# Design review: an antibody Fv against a WGR domain-containing protein

Target, a WGR domain-containing protein (possibly one domain of it): MTPHDGTAAHVRYEIRFQSLFHSGRGLSFPCDAHGRVRVDELSDRARHNFHQAQAMVGREYATPAVQLAELH

Starting Fv, numbered sequentially along each chain: VH: QVQLVESGGGVVQPGRSLRLSCAASGFTLSSFAMHWVRQAPGKGLEWVAVMNSDGSNTDYVDSVKGRFTISRDNSKNTLYLQMNRLRAEDTAVYYCARGVKIIDVFKRSPLGYDISVWGQGTTVTVSS VL: DIQMTQSPSSLSASVGDRVTITCRASQGINNNLGWYQQKPGKAPKRLIYAADSLESGVPSRFSGSGSGTEFTLTISSVQPEDFVTYYCLQHYKSRYTFGGGTKVEIK

Structures and outcomes alike are computational: a prediction, not an assay, decides each verdict.

## The CDR-H3 loop and its surroundings

Step 1 combines VH S31N, A33G and R98Y with VL A50G. VH Arg98 forms a salt bridge with target Glu41, and VL Ala50 rests against target Arg36, hydrogen-bonding to it through the backbone. VH Ser31 only grazes the target, and VH Ala33 has no lasting contact. In summary, predicted binding moves downward from the baseline, here the starting design. The variant cannot be placed reliably. Losing the salt bridge is one possible cause, but no mutation is isolated.

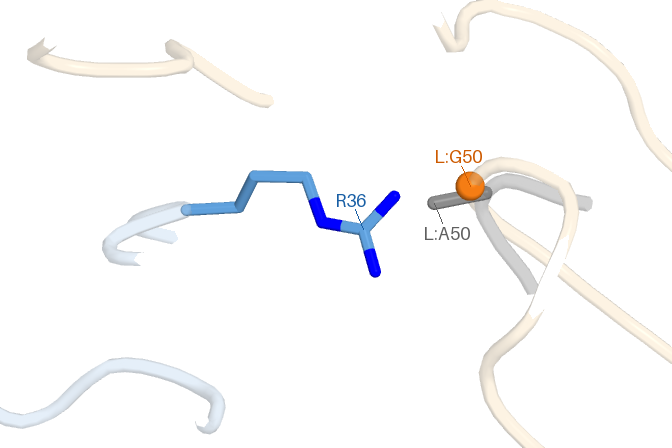
VL A50G beside target Arg36, with the old side chain in gray, the new in orange and the target in blue. The close-ups each come from a single predicted structure, whose polar contacts are dashed; the text goes by what most predictions agree on, which may be fewer bonds.

Step 2 makes VH F106Y alone. The phenylalanine lies against target Ile15, Gly35, Pro64 and Val66. The flag on F106Y is a possible large affinity loss. No dependable binding mode emerges. Tyrosine adds only a hydroxyl, which suggests that this nonpolar patch tolerates extra length or polarity poorly.

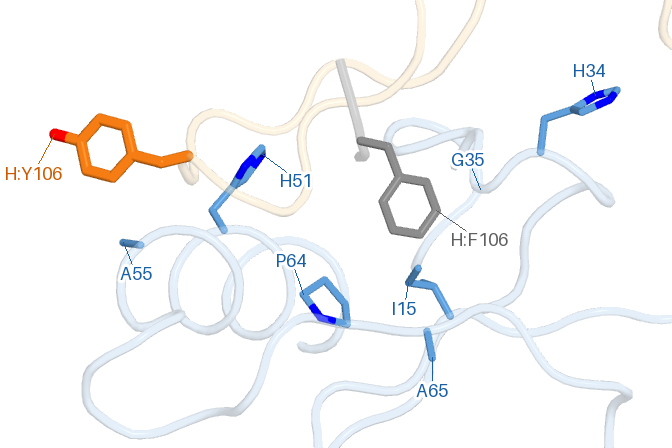
VH F106Y laid onto the baseline pose, near target Ile15, Gly35 and Pro64.

Step 3 makes VH K101R, I102Q and I103M. VH Lys101 and Ile103 pair backbone to backbone with target Val39 and Val37, respectively. VH Ile103 also leans on target Val39 and Phe50, while VH Ile102 skims the same stretch. The variant's predicted affinity sinks far below the baseline, and its placement is uncertain. Isoleucine favors an extended backbone, so the replacements may weaken this strand pairing.

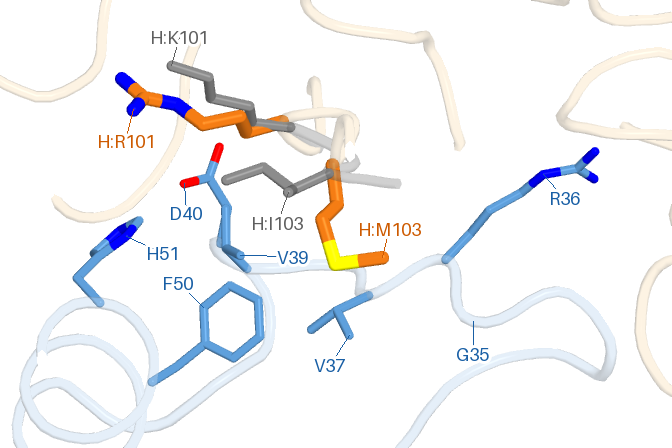
VH I103M and K101R laid onto the baseline pose, near target Val37, Val39, Asp40 and Phe50.

Step 4 joins VH K101V to VL D52S, S53N and H91L. VH Lys101 hydrogen-bonds to target Val39 and Asp40 through its backbone. VL Asp52 forms a salt bridge with target Arg36, VL Ser53 hydrogen-bonds to target Asp32 and Arg36, and VL His91 has no regular partner. These mutations are predicted to render the binder far less potent at binding. The complex is poorly defined, perhaps partly because target Arg36 loses a countercharge.

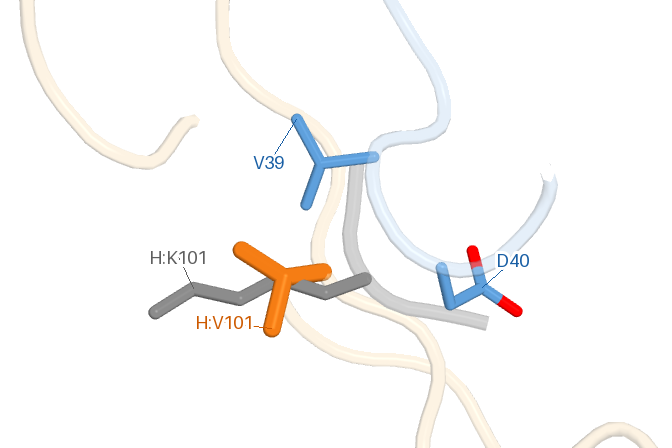
VH K101V beside target Val39 and Asp40.

Step 5 makes VH A33R, S53K, F106L and R108N. Of the old residues, only VH Phe106 consistently meets the target, at the nonpolar patch. Against the baseline in predicted binding, a large advantage goes to the variant, which becomes the new baseline.

VH Lys53 forms a salt bridge with target Asp40, and VH Asn108 hydrogen-bonds to target Gln54. The smaller VH Leu106 still covers target Ile15 and Val66, while VH Arg33 finds no stable partner. Nearby, VH Val105 gains contact with target Val37, and VH Leu111 with target Arg36. New polar links around a preserved hydrophobic center plausibly explain the gain, though the credit belongs to the group.

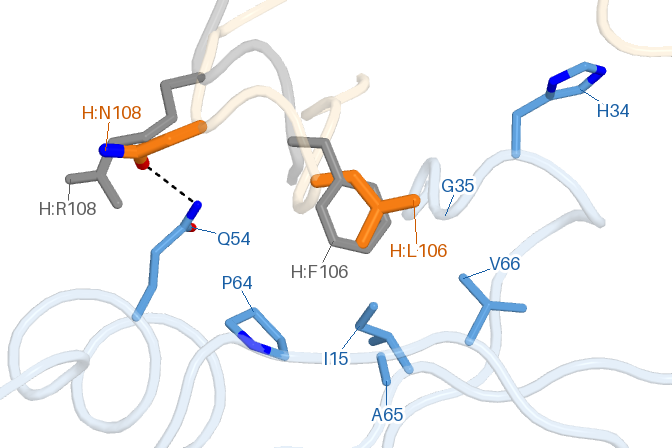
VH F106L and R108N with target Ile15, Gln54, Pro64 and Val66.

Step 6 makes VH K101V, L106F and L111S with VL D52S. VH Lys101 pairs with target Val39, VH Leu106 covers target Ile15 and Val66, and VH Leu111 and VL Asp52 engage target Arg36. In summary, the direction of predicted binding is sharply downward.

VH Val101 keeps the backbone bonds and VH Phe106 recovers its earlier contacts, but the serines largely release target Arg36. The salt bridges from VH Lys53 to target Asp40 and from VH Arg98 to target Glu41 also disappear. These losses probably outweigh the restored aromatic packing.

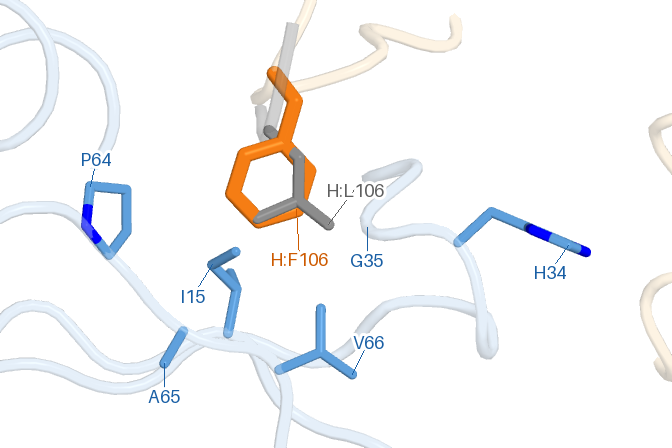
VH L106F with target Ile15, Gly35, Pro64 and Val66.

## The VL edge and the outer loops

Step 7 makes VL N31K alone, at an asparagine that just brushes target Arg36. The flag on N31K is a possible affinity gain, and it joins the baseline. The lysine sits near the positive target Arg36, which would ordinarily be unfavorable, while VH Leu106 gains contact with target Gly35. The contacts do not clearly explain the improvement.

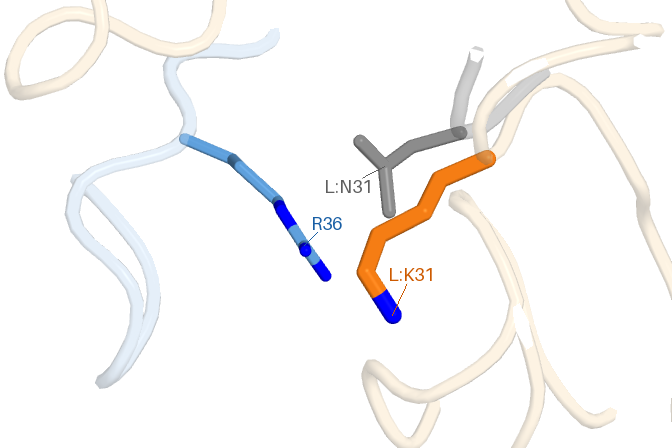
VL N31K beside target Arg36.

Step 8 makes VH D54S and S109T with VL Y96Q, all at positions without sustained target contact. The variant's predicted affinity stays about level with the baseline, and it is not adopted. The new residues also stay off the target, the likely reason so little changes.

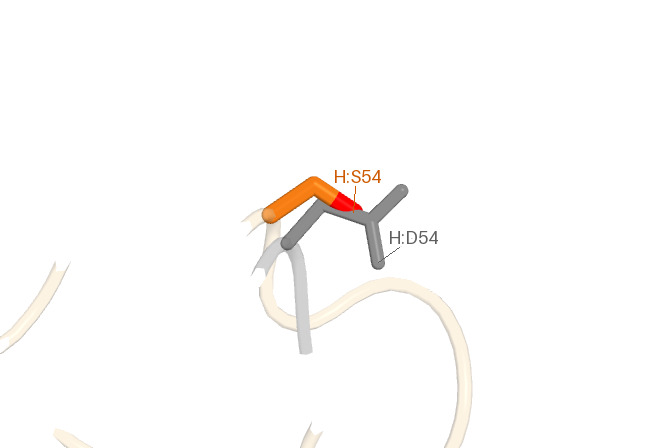
VH D54S, with no target residue close enough to draw.

Step 9 makes VH K53S and K101V with VL K31D. VH Lys53 bridges to target Asp40, VH Lys101 pairs with target Val39, and VL Lys31 lies near target Arg36. The set is expected to leave the binder much less potent at binding. No reliable pose results. Giving up the salt bridge and the beneficial VL lysine may both contribute, as may the valine.

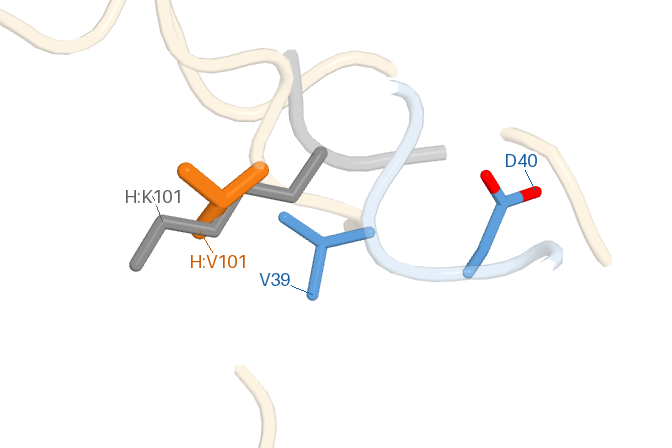
VH K101V near target Val39 and Asp40.

Step 10 makes VH R98N, N108D and Y113R with VL S53L. In this baseline, VH Arg98 and Tyr113 only graze target Glu41 and Asp40, respectively. VH Asn108 hydrogen-bonds to target Gln54, and VL Ser53 to target Asp32, His34 and Arg36. In modelled binding, the baseline holds a wide advantage over the variant. With no trustworthy placement, the cause is unclear; altered CDR-H3 charges and a bulky leucine at a polar site are candidates.

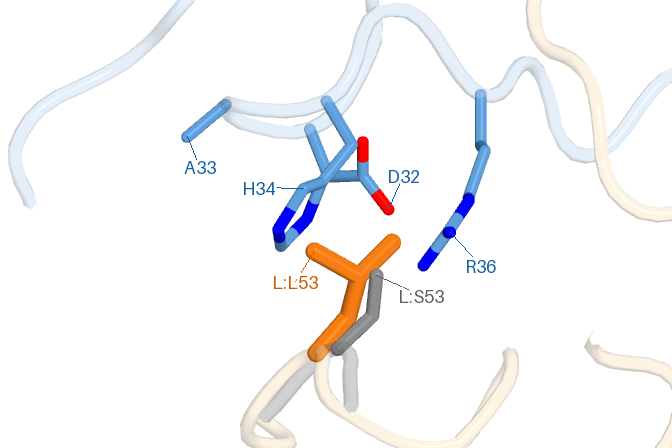
VL S53L laid onto the baseline pose, near target Asp32, His34 and Arg36.

Step 11 makes VL S53G alone, removing that same hydrogen-bonding side chain. In summary, predicted binding moves in neither direction, and the baseline keeps serine. Glycine scarcely reaches target Asp32 and Arg36, while VL Asp52 settles against target His34. The serine's hydrogen bonds appear dispensable, or the new contact offsets their loss.

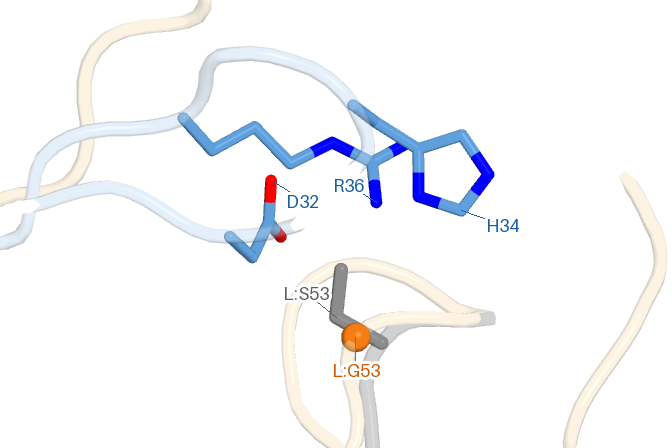
VL S53G with target Asp32, His34 and Arg36.

## The target strand and its charged flanks

Step 12 makes VH F32L, V100R and K101R. VH Phe32 rests on target Asp40, VH Val100 on target Arg38 and Glu41, and VH Lys101 pairs with target Val39. The flag on this set is a possible large affinity loss.

VH Leu32 and Arg101 preserve the old contacts. VH Arg100 gains a salt bridge with target Glu41 but brings positive charge close to target Arg38. VH Lys53 also loses its bridge to target Asp40, as does VL Glu55 to target Arg38. The new ion pair may cost more than it returns on a surface of mixed charge.

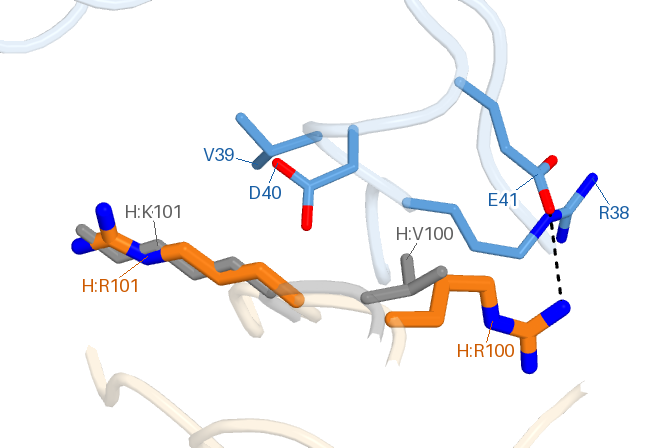
VH K101R and V100R with target Arg38, Val39, Asp40 and Glu41.

Step 13 makes VH K53R, D104S and L111G. VH Lys53 and Asp104 form salt bridges with target Asp40 and Arg36, respectively, and VH Leu111 lies against that arginine. The variant's computed affinity falls far below the baseline.

VH Arg53 ends up near the like-charged target Arg47, VH Ser104 hardly reaches the target, and VH Gly111 loses contact. The missing salt bridges probably matter, and keeping a positive charge at VH 53 is not enough here to keep its partner.

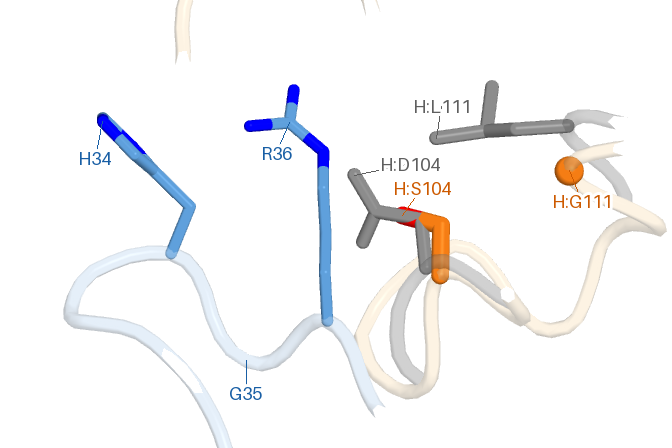
VH D104S and L111G with target His34, Gly35 and Arg36.

Step 14 makes VH I102L and D104T with VL D52G. VH Ile102 skims the target strand, and the aspartates each bridge to target Arg36. The mutations are predicted to make the binder far less potent at binding. The pose is unresolved, but stripping acidic partners from target Arg36 is a likely cause, consistent with steps 4, 6 and 13.

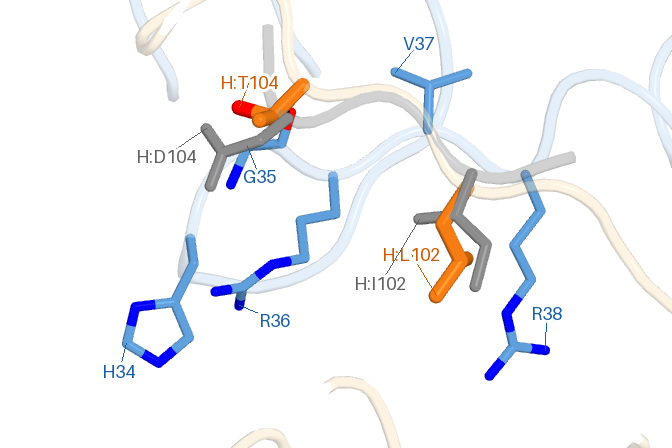
VH D104T and I102L with target Gly35, Arg36, Val37 and Arg38.

Step 15 makes VH I102K and I103M with VL Y49S and A50G. VH Ile102 lies lightly along the strand, and VH Ile103 meets target Val37, Val39 and Phe50. The framework residue VL Tyr49 contacts target Asp32 and Arg38, and VL Ala50 contacts target Arg36. In predicted binding, the advantage goes heavily to the baseline. No convincing arrangement is found. A lysine near the target's arginines and the loss of the tyrosine ring could each hurt.

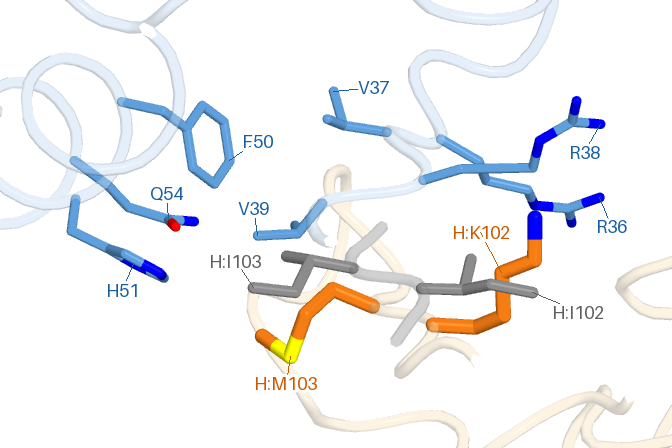
VH I103M and I102K laid onto the baseline pose, near target Arg36, Arg38, Val39 and Phe50.

Step 16 makes VH K101Y with VL Y49S and S53Y. VH Lys101 bonds to target Val39 and Asp40, VL Tyr49 covers target Asp32 and Arg38, and VL Ser53 bonds to target Asp32, His34 and Arg36. In summary, predicted binding heads steeply downward.

VL Tyr53 spreads over target Asp32, Arg36 and Arg38, while VL Ser49 retains little contact. VH Tyr101 keeps the strand pairing but not the bond to target Asp40. VH Asp104 loses its bridge to target Arg36, and VH Ile103 its packing against target Val39, suggesting that the relocated bulk disturbs the central fit.

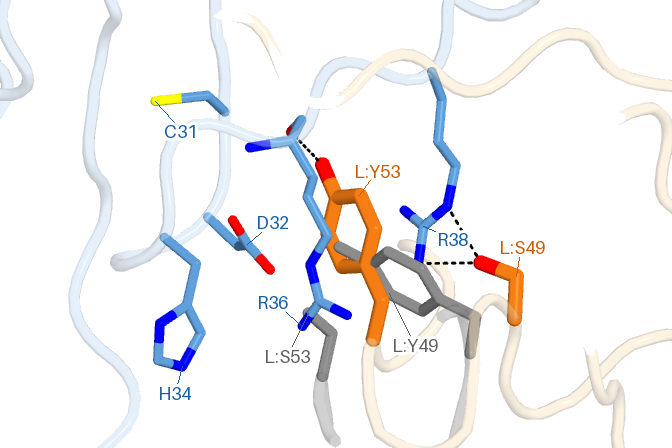
VL S53Y and Y49S with target Asp32, His34, Arg36 and Arg38.

Step 17 makes VH V100F and I103R with VL E55Q. VH Val100 touches target Arg38 and Glu41, VH Ile103 nestles against target Val39 and Phe50, and VL Glu55 bridges to target Arg38. The flag here is a possible large drop in affinity.

The binder shifts on the target. VH Phe100 meets target Arg38 and Asp40, and VL Gln55 makes only glancing contact. VH Arg103 keeps its backbone bond and target Phe50 but leaves target Val39. A charge at this hydrophobic site is a plausible cause, alongside the added bulk at VH 100.

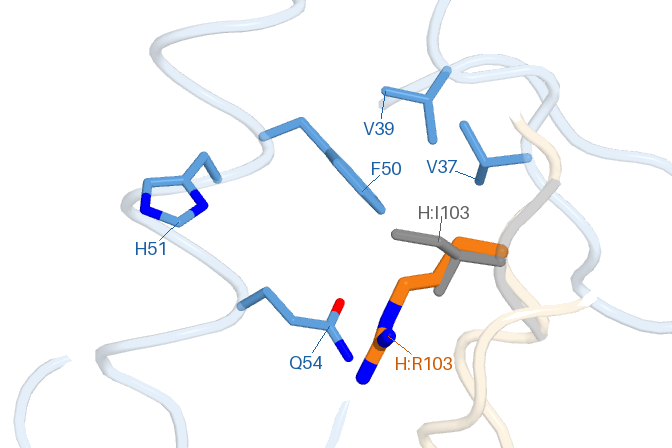
VH I103R with target Val37, Val39, Phe50, His51 and Gln54.

Step 18 makes VH G99A, S109T and D114S. VH Gly99 brushes target Asp40, and the others have no persistent contact. The variant's predicted affinity rises above the baseline, and all three mutations are kept.

The new residues touch the target no more than the old ones. Elsewhere, VH Val100 gains contact with target Asp40 and VL Tyr49 hydrogen-bonds to target Arg38, while VL Glu55 loses its salt bridge. Direct contacts do not explain the result; a change in CDR-H3 shape or flexibility might.

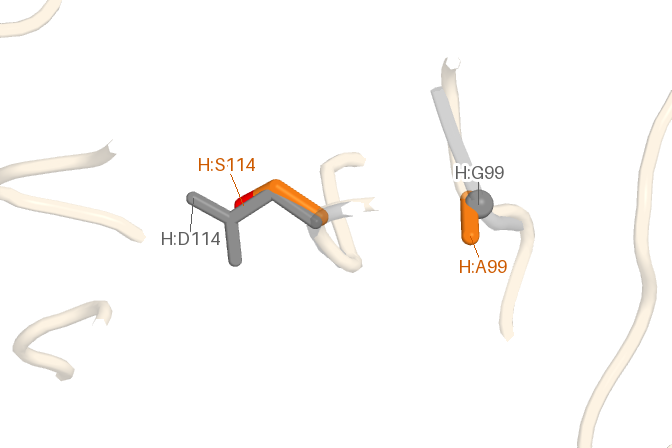
VH G99A and D114S, with no target residue close enough to draw.

## The whole interface

The design from step 18 is the best overall, with predicted binding far better than the start. It carries VH A33R, S53K, G99A, F106L, R108N, S109T and D114S, plus VL N31K.

Final design: VH: QVQLVESGGGVVQPGRSLRLSCAASGFTLSSFRMHWVRQAPGKGLEWVAVMNKDGSNTDYVDSVKGRFTISRDNSKNTLYLQMNRLRAEDTAVYYCARAVKIIDVLKNTPLGYSISVWGQGTTVTVSS VL: DIQMTQSPSSLSASVGDRVTITCRASQGINKNLGWYQQKPGKAPKRLIYAADSLESGVPSRFSGSGSGTEFTLTISSVQPEDFVTYYCLQHYKSRYTFGGGTKVEIK

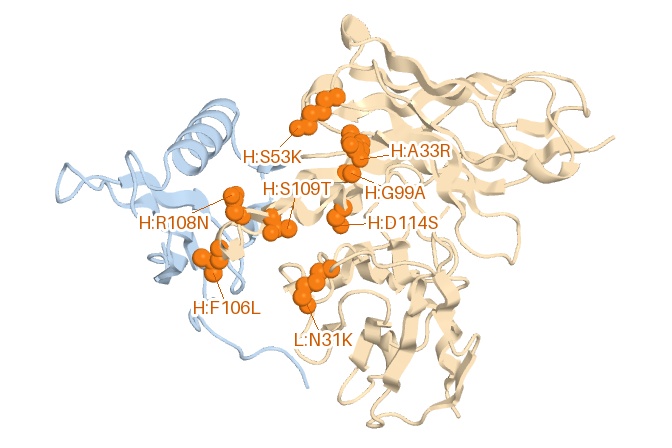
The final complex, with the target in pale blue, the binder in pale orange and side chains that differ from the start as orange spheres.

The predictions favor an extended CDR-H3 in which VH Lys101, Ile103 and Val105 pair with the backbone of target Val39, Val37 and Gly35. They favor nonpolar side chains at VH 103, 105 and 106 to cover target Phe50, Ile15, Pro64 and Val66. Leucine serves at VH 106, whereas tyrosine is harmful by itself. Every variant replacing VH Lys101 or Ile103 fares much worse, although neither is changed alone.

Around that center, the predictions favor acidic VH Asp104 and VL Asp52 beside target Arg36, with VH Leu111 lying against it. The best design also has VH Lys53 and Phe32 at target Asp40, VH Asn108 at target Gln54, and VL Tyr49 and a compact VH Val100 at target Arg38. These preferences rest on grouped mutations. Single mutations support lysine at VL 31 and allow either serine or glycine at VL 53.

The predictions discourage removing the acidic partners of target Arg36, putting charge at VH 103, or adding bulk at VH 100 and VL 53.